Side-chain swaps in an antibody Fv against a Bacteroides TonB-dependent receptor

The target is a TonB-dependent receptor from an unclassified Bacteroides, possibly a single domain of it: MAADDAKDKESATAKISISGTIIDETTGESLAGVSVSLEGTDRTVYTDFDGKFKFSGVAPGEYTIKTTFISYKAFSSKVNAEPNKKNALNVKLKSLAM

The starting Fv, with each chain numbered sequentially: VH: QVKLVESGGGVVQPGRSLRLSCEASGFSISSYYMHWVRQAPGKGLEWVAVITPDGSQTYYADSVKGRFTISRDNSKNTVFMQMDSLRAEDTAVYYCHRLLLKKDSFSQYWGQGTLVTVSS VL: DIQMTQSPSTLSASVGDRVTITCRASQFISNLLAWYQQKPGKAPKLLIYKATSLESGVPSRFSGSGSETHFTLTISSLQPDDVATYYCQELIPQSLTFGQGTKVEIK

Here is the predicted structure of the unmutated complex.
Amino acid sequence: MAADDAKDKESATAKISISGTIIDETTGESLAGVSVSLEGTDRTVYTDFDGKFKFSGVAPGEYTIKTTFISYKAFSSKVNAEPNKKNALNVKLKSLAM
Amino acid sequence: QVKLVESGGGVVQPGRSLRLSCEASGFSISSYYMHWVRQAPGKGLEWVAVITPDGSQTYYADSVKGRFTISRDNSKNTVFMQMDSLRAEDTAVYYCHRLLLKKDSFSQYWGQGTLVTVSS
Amino acid sequence: DIQMTQSPSTLSASVGDRVTITCRASQFISNLLAWYQQKPGKAPKLLIYKATSLESGVPSRFSGSGSETHFTLTISSLQPDDVATYYCQELIPQSLTFGQGTKVEIK
Repeated sequence: MAADDAKDKESATAKISISGTIIDETTGESLAGVSVSLEGTDRTVYTDFDGKFKFSGVAPGEYTIKTTFISYKAFSSKVNAEPNKKNALNVKLKSLAM
Repeated sequence: QVKLVESGGGVVQPGRSLRLSCEASGFSISSYYMHWVRQAPGKGLEWVAVITPDGSQTYYADSVKGRFTISRDNSKNTVFMQMDSLRAEDTAVYYCHRLLLKKDSFSQYWGQGTLVTVSS
Repeated sequence: DIQMTQSPSTLSASVGDRVTITCRASQFISNLLAWYQQKPGKAPKLLIYKATSLESGVPSRFSGSGSETHFTLTISSLQPDDVATYYCQELIPQSLTFGQGTKVEIK
């Protein structure tokens, strides 16, 4: 109970999201099926056909977003999720076949 | 106009090897992930392997890891699968499969399949 | 690893019936799902992509719904030509897991 207390309280009271769009850095094309992890949680989502992802019901705080995708270099970025803010990222992935 | 034609199937004894080929026409495989999917007689579809457009990465289903190797020769517009240490449970029709997800469309194709039978 | 659980395994219905097949993903896969029809001796035929988008040339009695983890293929009025096995497939490039299939039969 105590170990998860801050996480549970923030999750129960916060209705914010972290979202973003993932594209190929060189071509500008949207990348569908990119695995996006919110580090420090068990949450993983995948980008849709438009290259968009969303984590709903996120407690305010600092997170690290990590991506993995076949043929692309892994990406990592910090995000500070704040109430009443968009909390959106524009991610550009580099192809491994440079 | 996209066409995928698999070949190399046949009847072999357990422990032997086969090499499957998938020849593409109507597009260049150099731009696409290429997959093998198999279907045992009377059973469902099982994804087997994928290779990246430039051939730099491959991934396999656990059931075939260490025994099967997917490869490509873009100059011949052909994908291969080397199947070693074949087992009875590898008996299936093997399909070559191309996928591309785009913002407002989904481009996918299947070959006709090639039958591999592993029996004594 | 993503697991796809498809139900029912077999479905028997009369011509004209509404038929519903479900597919559940073990992870949130957004709209990365396709539905296929397969007849004996043939390669699978695409029906629905993007979870809800009807492929060109597919009869409008087919529809897809759902997102994230729960997906449904519906045939609004079953026809004899719809006797086949149906599969869902998640579209994550390095896994591409299929459901186990649903065989649809006419009573």

The structures and binding effects below are computed estimates, and it would take experiments to confirm them.

1. Light-chain N31→G and I92→L together are predicted to weaken binding. In CDR-L1, N31 hydrogen-bonds to the backbone of target F49, whereas glycine hardly reaches that residue. In CDR-L3, L92 keeps target Y46 and adds target G33, but light-chain L32 and L91 lose their packing on target D48 and F49, respectively. Those losses probably outweigh the gain, and the starting design remains the current lead.

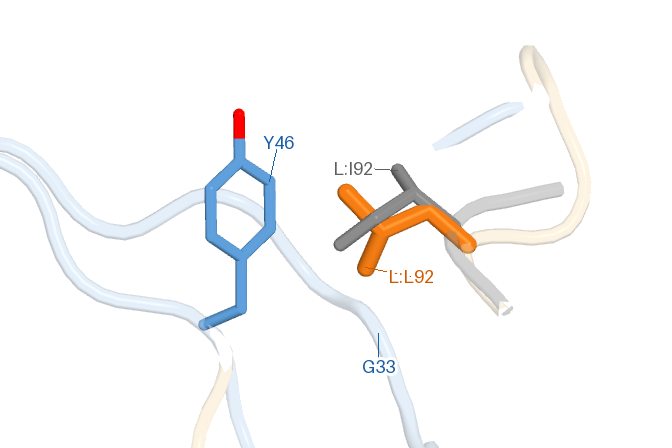
Light-chain I92→L beside target G33 and Y46, with the old side chain gray, the new one orange and target residues blue. These views use one predicted model apiece and draw its polar contacts as dashes; only those that persist from model to model count as bonds in the text.

2. Heavy-chain Y59→I, in CDR-H2, is expected to enhance affinity. Both side chains rest against target I70, which gains a contact with heavy-chain Q57 and loses one with light-chain P93. A compact aliphatic group may fit this hydrophobic loop residue better than a ring does. This mutant becomes the current lead.

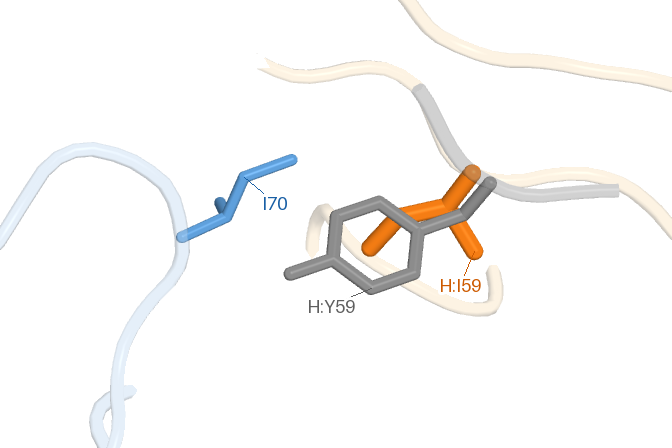
Heavy-chain Y59→I beside target I70.

3. With heavy-chain L101→E, predicted affinity is much lower. The CDR-H3 leucine covers target A32 and F49, while glutamate keeps only F49. Light-chain L32 also lets go of target D48, and a new contact between heavy-chain K102 and target E29 does not compensate. The likely cost is placing a charge on a nonpolar patch.

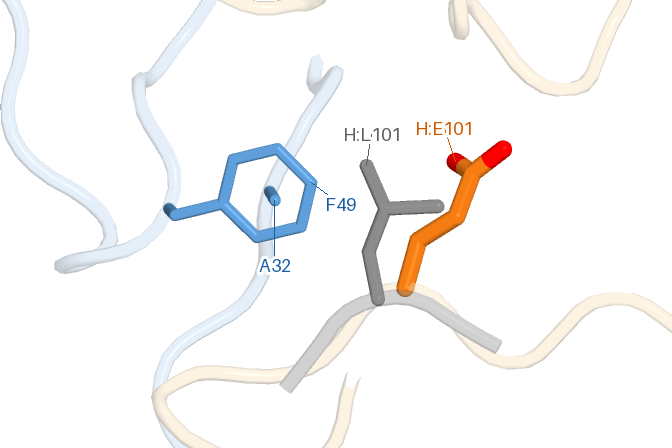
Heavy-chain L101→E with target A32 and F49.

4. Heavy-chain Y33→F plus light-chain N31→D is predicted to strengthen binding. In CDR-H1, F33 still packs against target I70 but gives up the hydrogen bond to its backbone. Light-chain D31 keeps the bond to the target F49 backbone and adds packing on target D48 and F49. That closer fit may offset the like charge of D48, though neither swap is tested alone. Both carry forward.

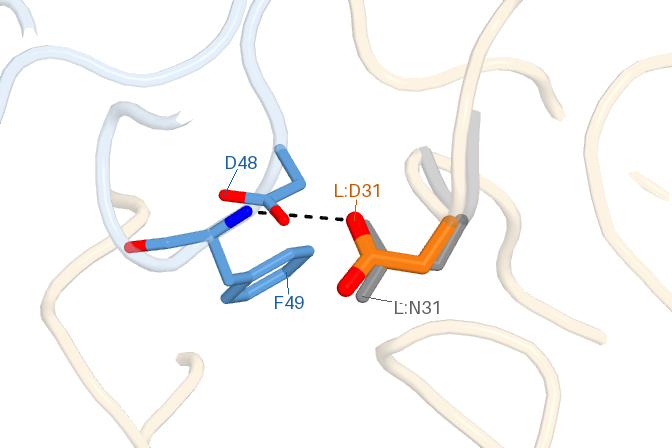
Light-chain N31→D with target D48 and F49.

5. Combining heavy-chain F33→D with light-chain D31→G is expected to reduce affinity. Heavy-chain D33 only grazes target I70 and S71, and the glycine forfeits the packing and hydrogen bond around target D48 and F49. Heavy-chain F106 and light-chain L32 lose contacts there too. Heavy-chain V50 and Q57 find new ones around target I70, S71 and L96, apparently too little to make up the difference.

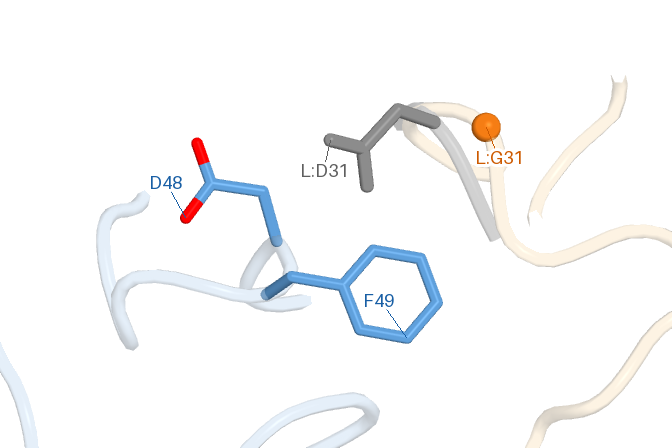
Light-chain D31→G with target D48 and F49.

6. Predicted affinity is higher with heavy-chain S105→Y and light-chain P93→I. In CDR-H3, tyrosine only skims target F49, as serine does. In CDR-L3, isoleucine takes over proline's contact with target F69, and neighboring light-chain Q94 now packs against target I70 and hydrogen-bonds to its backbone. Removing proline may let the loop settle differently, but the two swaps cannot be separated. Both join the current lead.

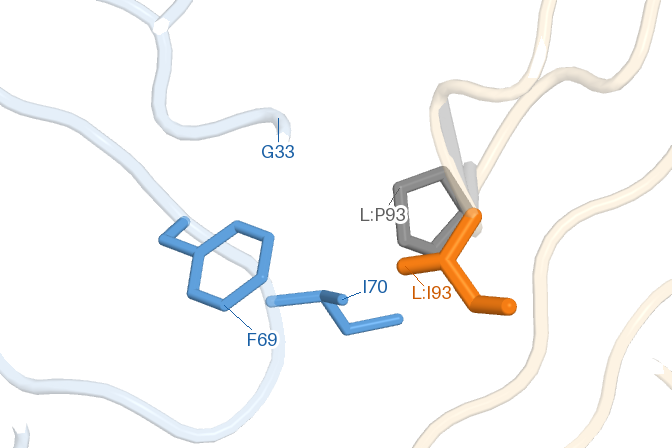
Light-chain P93→I with target G33, F69 and I70.

7. Light-chain F28→R and L32→Y, both in CDR-L1, are predicted to weaken binding sharply. In the current lead, F28 lies against target V45 and pairs backbone to backbone with target Y46, while L32 sits on target D48 and F49. The mutant cannot be placed reliably on the target, so lost hydrophobic packing or crowding by tyrosine is only a guess.

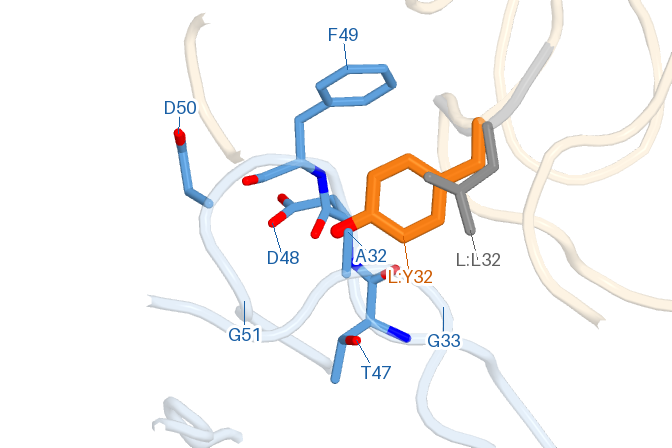
Light-chain L32→Y overlaid on the earlier design's pose, near target A32, D48 and F49.

8. Heavy-chain K103→I and Y105→R, in CDR-H3, are expected to reduce affinity greatly. Isoleucine still touches target D50 but removes a positive charge beside that acid, which may matter. Arginine only brushes target E29. Elsewhere, light-chain L32 loses target D48, and heavy-chain D104 moves away from the like charge of target D50.

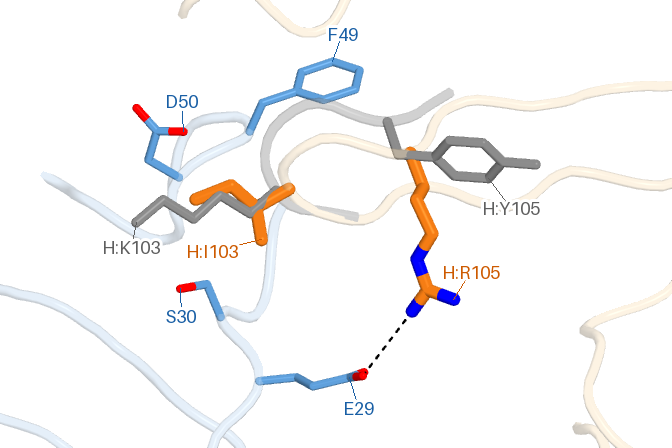
Heavy-chain K103→I and Y105→R with target E29, S30, F49 and D50.

9. Light-chain S53→K leaves predicted affinity essentially unchanged. Neither residue makes a lasting target contact from this CDR-L2 position, so the added charge is probably too distant to help. The current lead keeps serine.

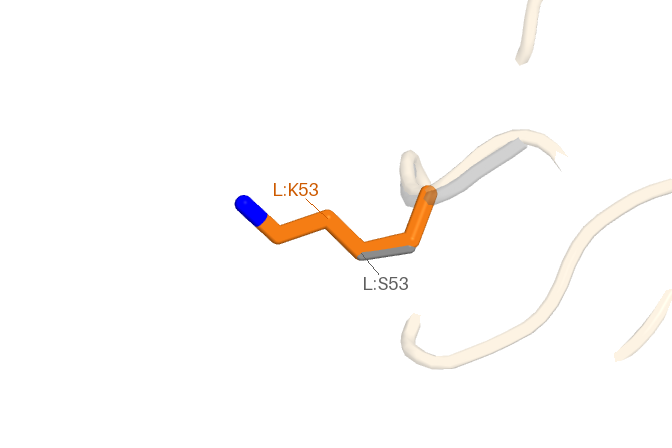
Light-chain S53→K, with no target residue near enough to draw.

10. For light-chain L32→F with I92→E, predicted affinity is far lower. Light-chain L32 normally meets target D48 and F49, and I92 meets target Y46. No dependable binding pose emerges for the mutant. A bulkier ring at the first site or a carboxylate at the second could each disrupt that packing.

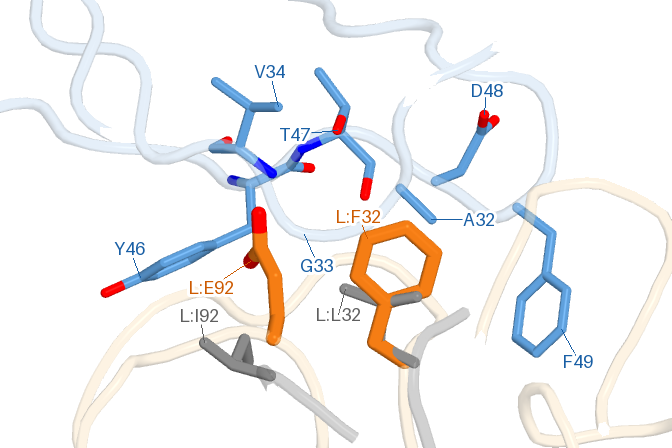
Light-chain L32→F and I92→E overlaid on the earlier design's pose, near target Y46, D48 and F49.

11. Heavy-chain Q57→I and light-chain D31→H are predicted to weaken binding. The CDR-H2 isoleucine preserves contact with target I70. Histidine, however, makes only glancing contact with target F49 and lacks the backbone hydrogen bond. Heavy-chain K103 gains target F49, but heavy-chain F106 and light-chain L91 lose it, and light-chain L32 loses target D48, suggesting a looser fit around this patch.

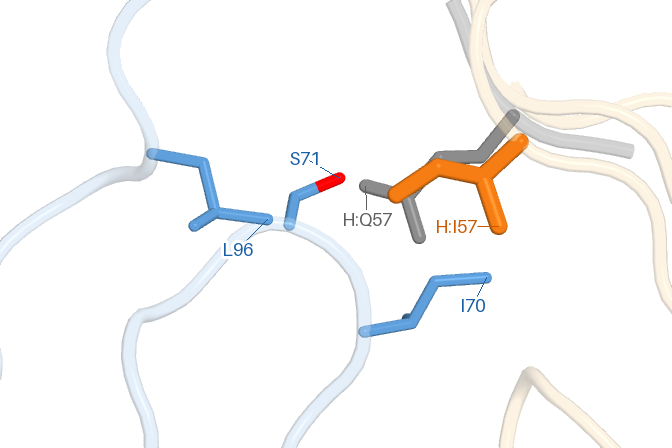
Heavy-chain Q57→I with target I70, S71 and L96.

12. Pairing heavy-chain K103→Y with light-chain S30→F is expected to reduce affinity severely. The lysine lies against target D50, and the CDR-L1 serine hydrogen-bonds to the target Y46 backbone while touching target D48. Phenylalanine has no hydroxyl and needs much more room, but the mutant's modelled pose is too uncertain to establish a cause.

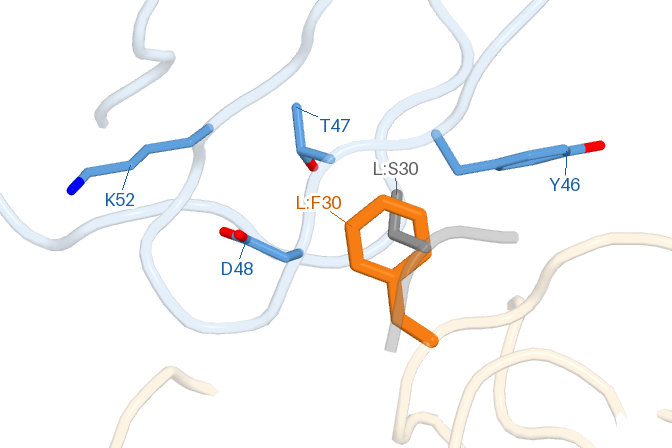
Light-chain S30→F with target Y46, T47, D48 and K52.

13. Predicted affinity is lower with heavy-chain D54→E and Y105→D. The CDR-H2 acid trades faint contact with target A97 and M98 for faint contact with target S71, and D105 has no stable partner. Farther away, light-chain F28 loses its backbone bond to target Y46 and light-chain L32 loses target D48. The local contacts do not explain these distant losses.

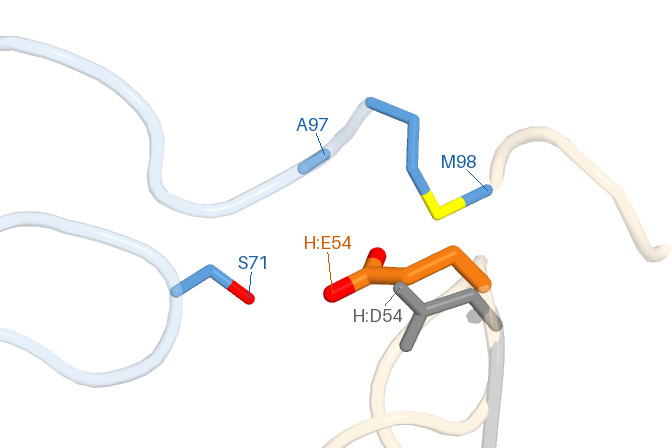
Heavy-chain D54→E with target S71, A97 and M98.

14. Light-chain I93→V is expected to leave affinity about the same. Both branched side chains reach target F69, so isoleucine's extra carbon seems dispensable. The current lead retains isoleucine.

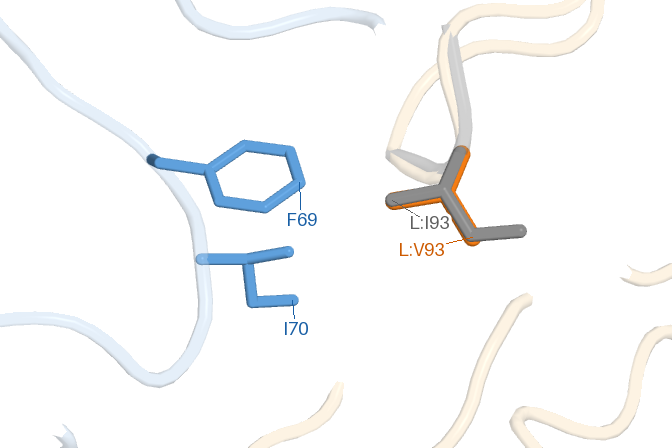
Light-chain I93→V with target F69 and I70.

15. Heavy-chain L101→F together with light-chain K50→R is predicted to weaken binding. Phenylalanine keeps target A32 and F49, and the CDR-L2 arginine keeps target F49 while adding a salt bridge to target D50. However, light-chain Q27 loses its packing on target Y46, and light-chain F28 loses its backbone bond there. The larger side chains may nudge CDR-L1 off that strand.

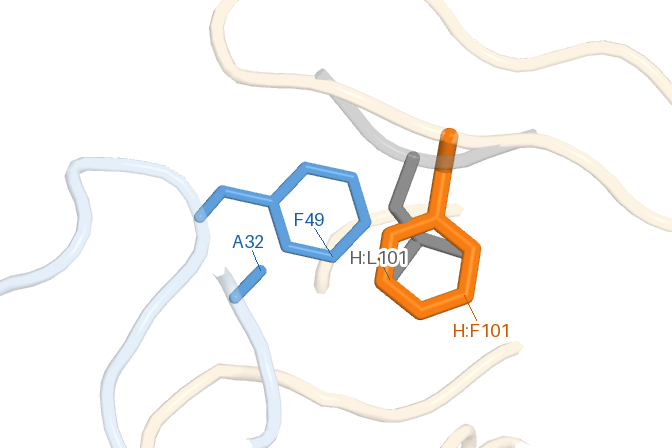
Heavy-chain L101→F with target A32 and F49.

16. With heavy-chain F106→S and light-chain F28→Y, predicted affinity is much lower. Serine in CDR-H3 gives up the aromatic contact with target F49. Light-chain Y28 loses both the packing on target V45 and the backbone bond to target Y46. Heavy-chain L101 also slips off target A32, although light-chain I93 gains target I70. With separate patches disturbed, either swap could be responsible.

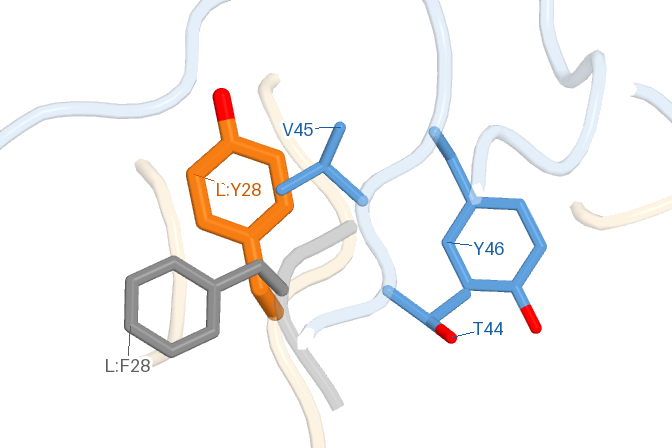
Light-chain F28→Y with target T44, V45 and Y46.

17. Light-chain L32→T and I92→Y are expected to reduce affinity substantially. Threonine offers less nonpolar surface to target F49, and tyrosine may be too large beside target Y46. Both ideas are tentative, since the mutant has no trustworthy pose.

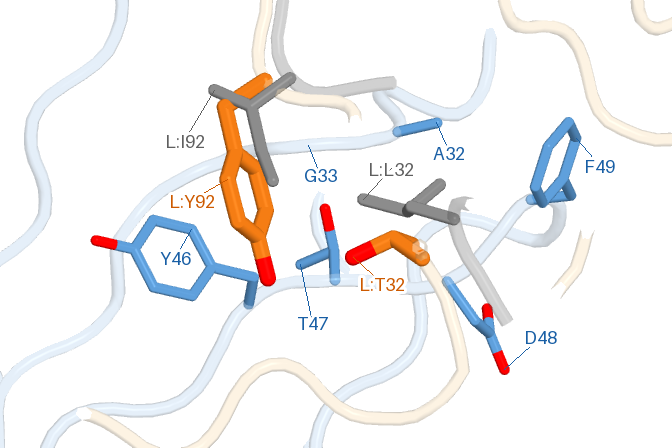
Light-chain L32→T and I92→Y overlaid on the earlier design's pose, near target Y46, D48 and F49.

The best design overall is mutant 6, with far higher predicted affinity than the start and a confidently modelled interface. It carries heavy-chain Y33→F, Y59→I and S105→Y, plus light-chain N31→D and P93→I.

Its sequence: VH: QVKLVESGGGVVQPGRSLRLSCEASGFSISSYFMHWVRQAPGKGLEWVAVITPDGSQTIYADSVKGRFTISRDNSKNTVFMQMDSLRAEDTAVYYCHRLLLKKDYFSQYWGQGTLVTVSS VL: DIQMTQSPSTLSASVGDRVTITCRASQFISDLLAWYQQKPGKAPKLLIYKATSLESGVPSRFSGSGSETHFTLTISSLQPDDVATYYCQELIIQSLTFGQGTKVEIK

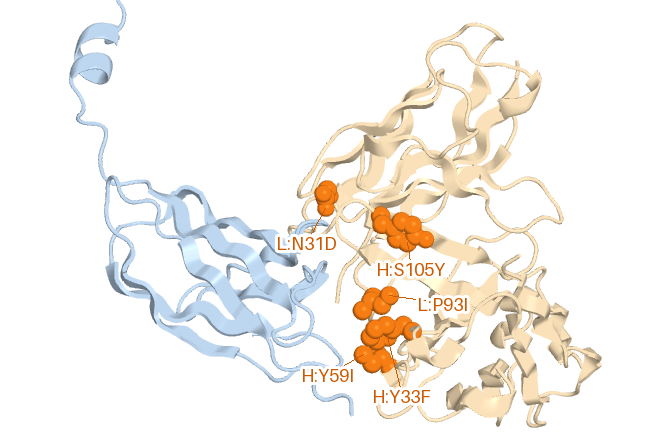
The final complex, with the target pale blue, the binder pale orange and side chains that differ from the start as orange spheres.

The predictions favor hydrophobic cover on two target loop patches. Target F49 is surrounded by heavy-chain L101 and F106 and light-chain L32 and L91. Target I70 is met by heavy-chain F33 and I59, with a backbone hydrogen bond from light-chain Q94, while target F69 accepts isoleucine or valine at light-chain 93.

They also favor keeping CDR-L1 close along target V45 to F49. That means light-chain F28 for packing and backbone pairing, with small hydrogen-bonding residues at light-chain 30 and 31. Aliphatic light-chain I92 supports target Y46. Heavy-chain K102 forms a salt bridge with target E29, and heavy-chain K103 keeps a positive charge beside target D50.

The clearest thing to avoid is an acid at heavy-chain 101. Paired swaps, where blame is less certain, argue against replacing light-chain F28, S30, L32 or I92 or heavy-chain K103 or F106, and against glycine or histidine at light-chain 31. Every mutant that loses the contact between light-chain L32 and target D48 has lower predicted affinity, and even a new salt bridge fails to rescue one that loosens its hold on target Y46. The predictions therefore favor swaps that leave the light chain's grip on this strand intact.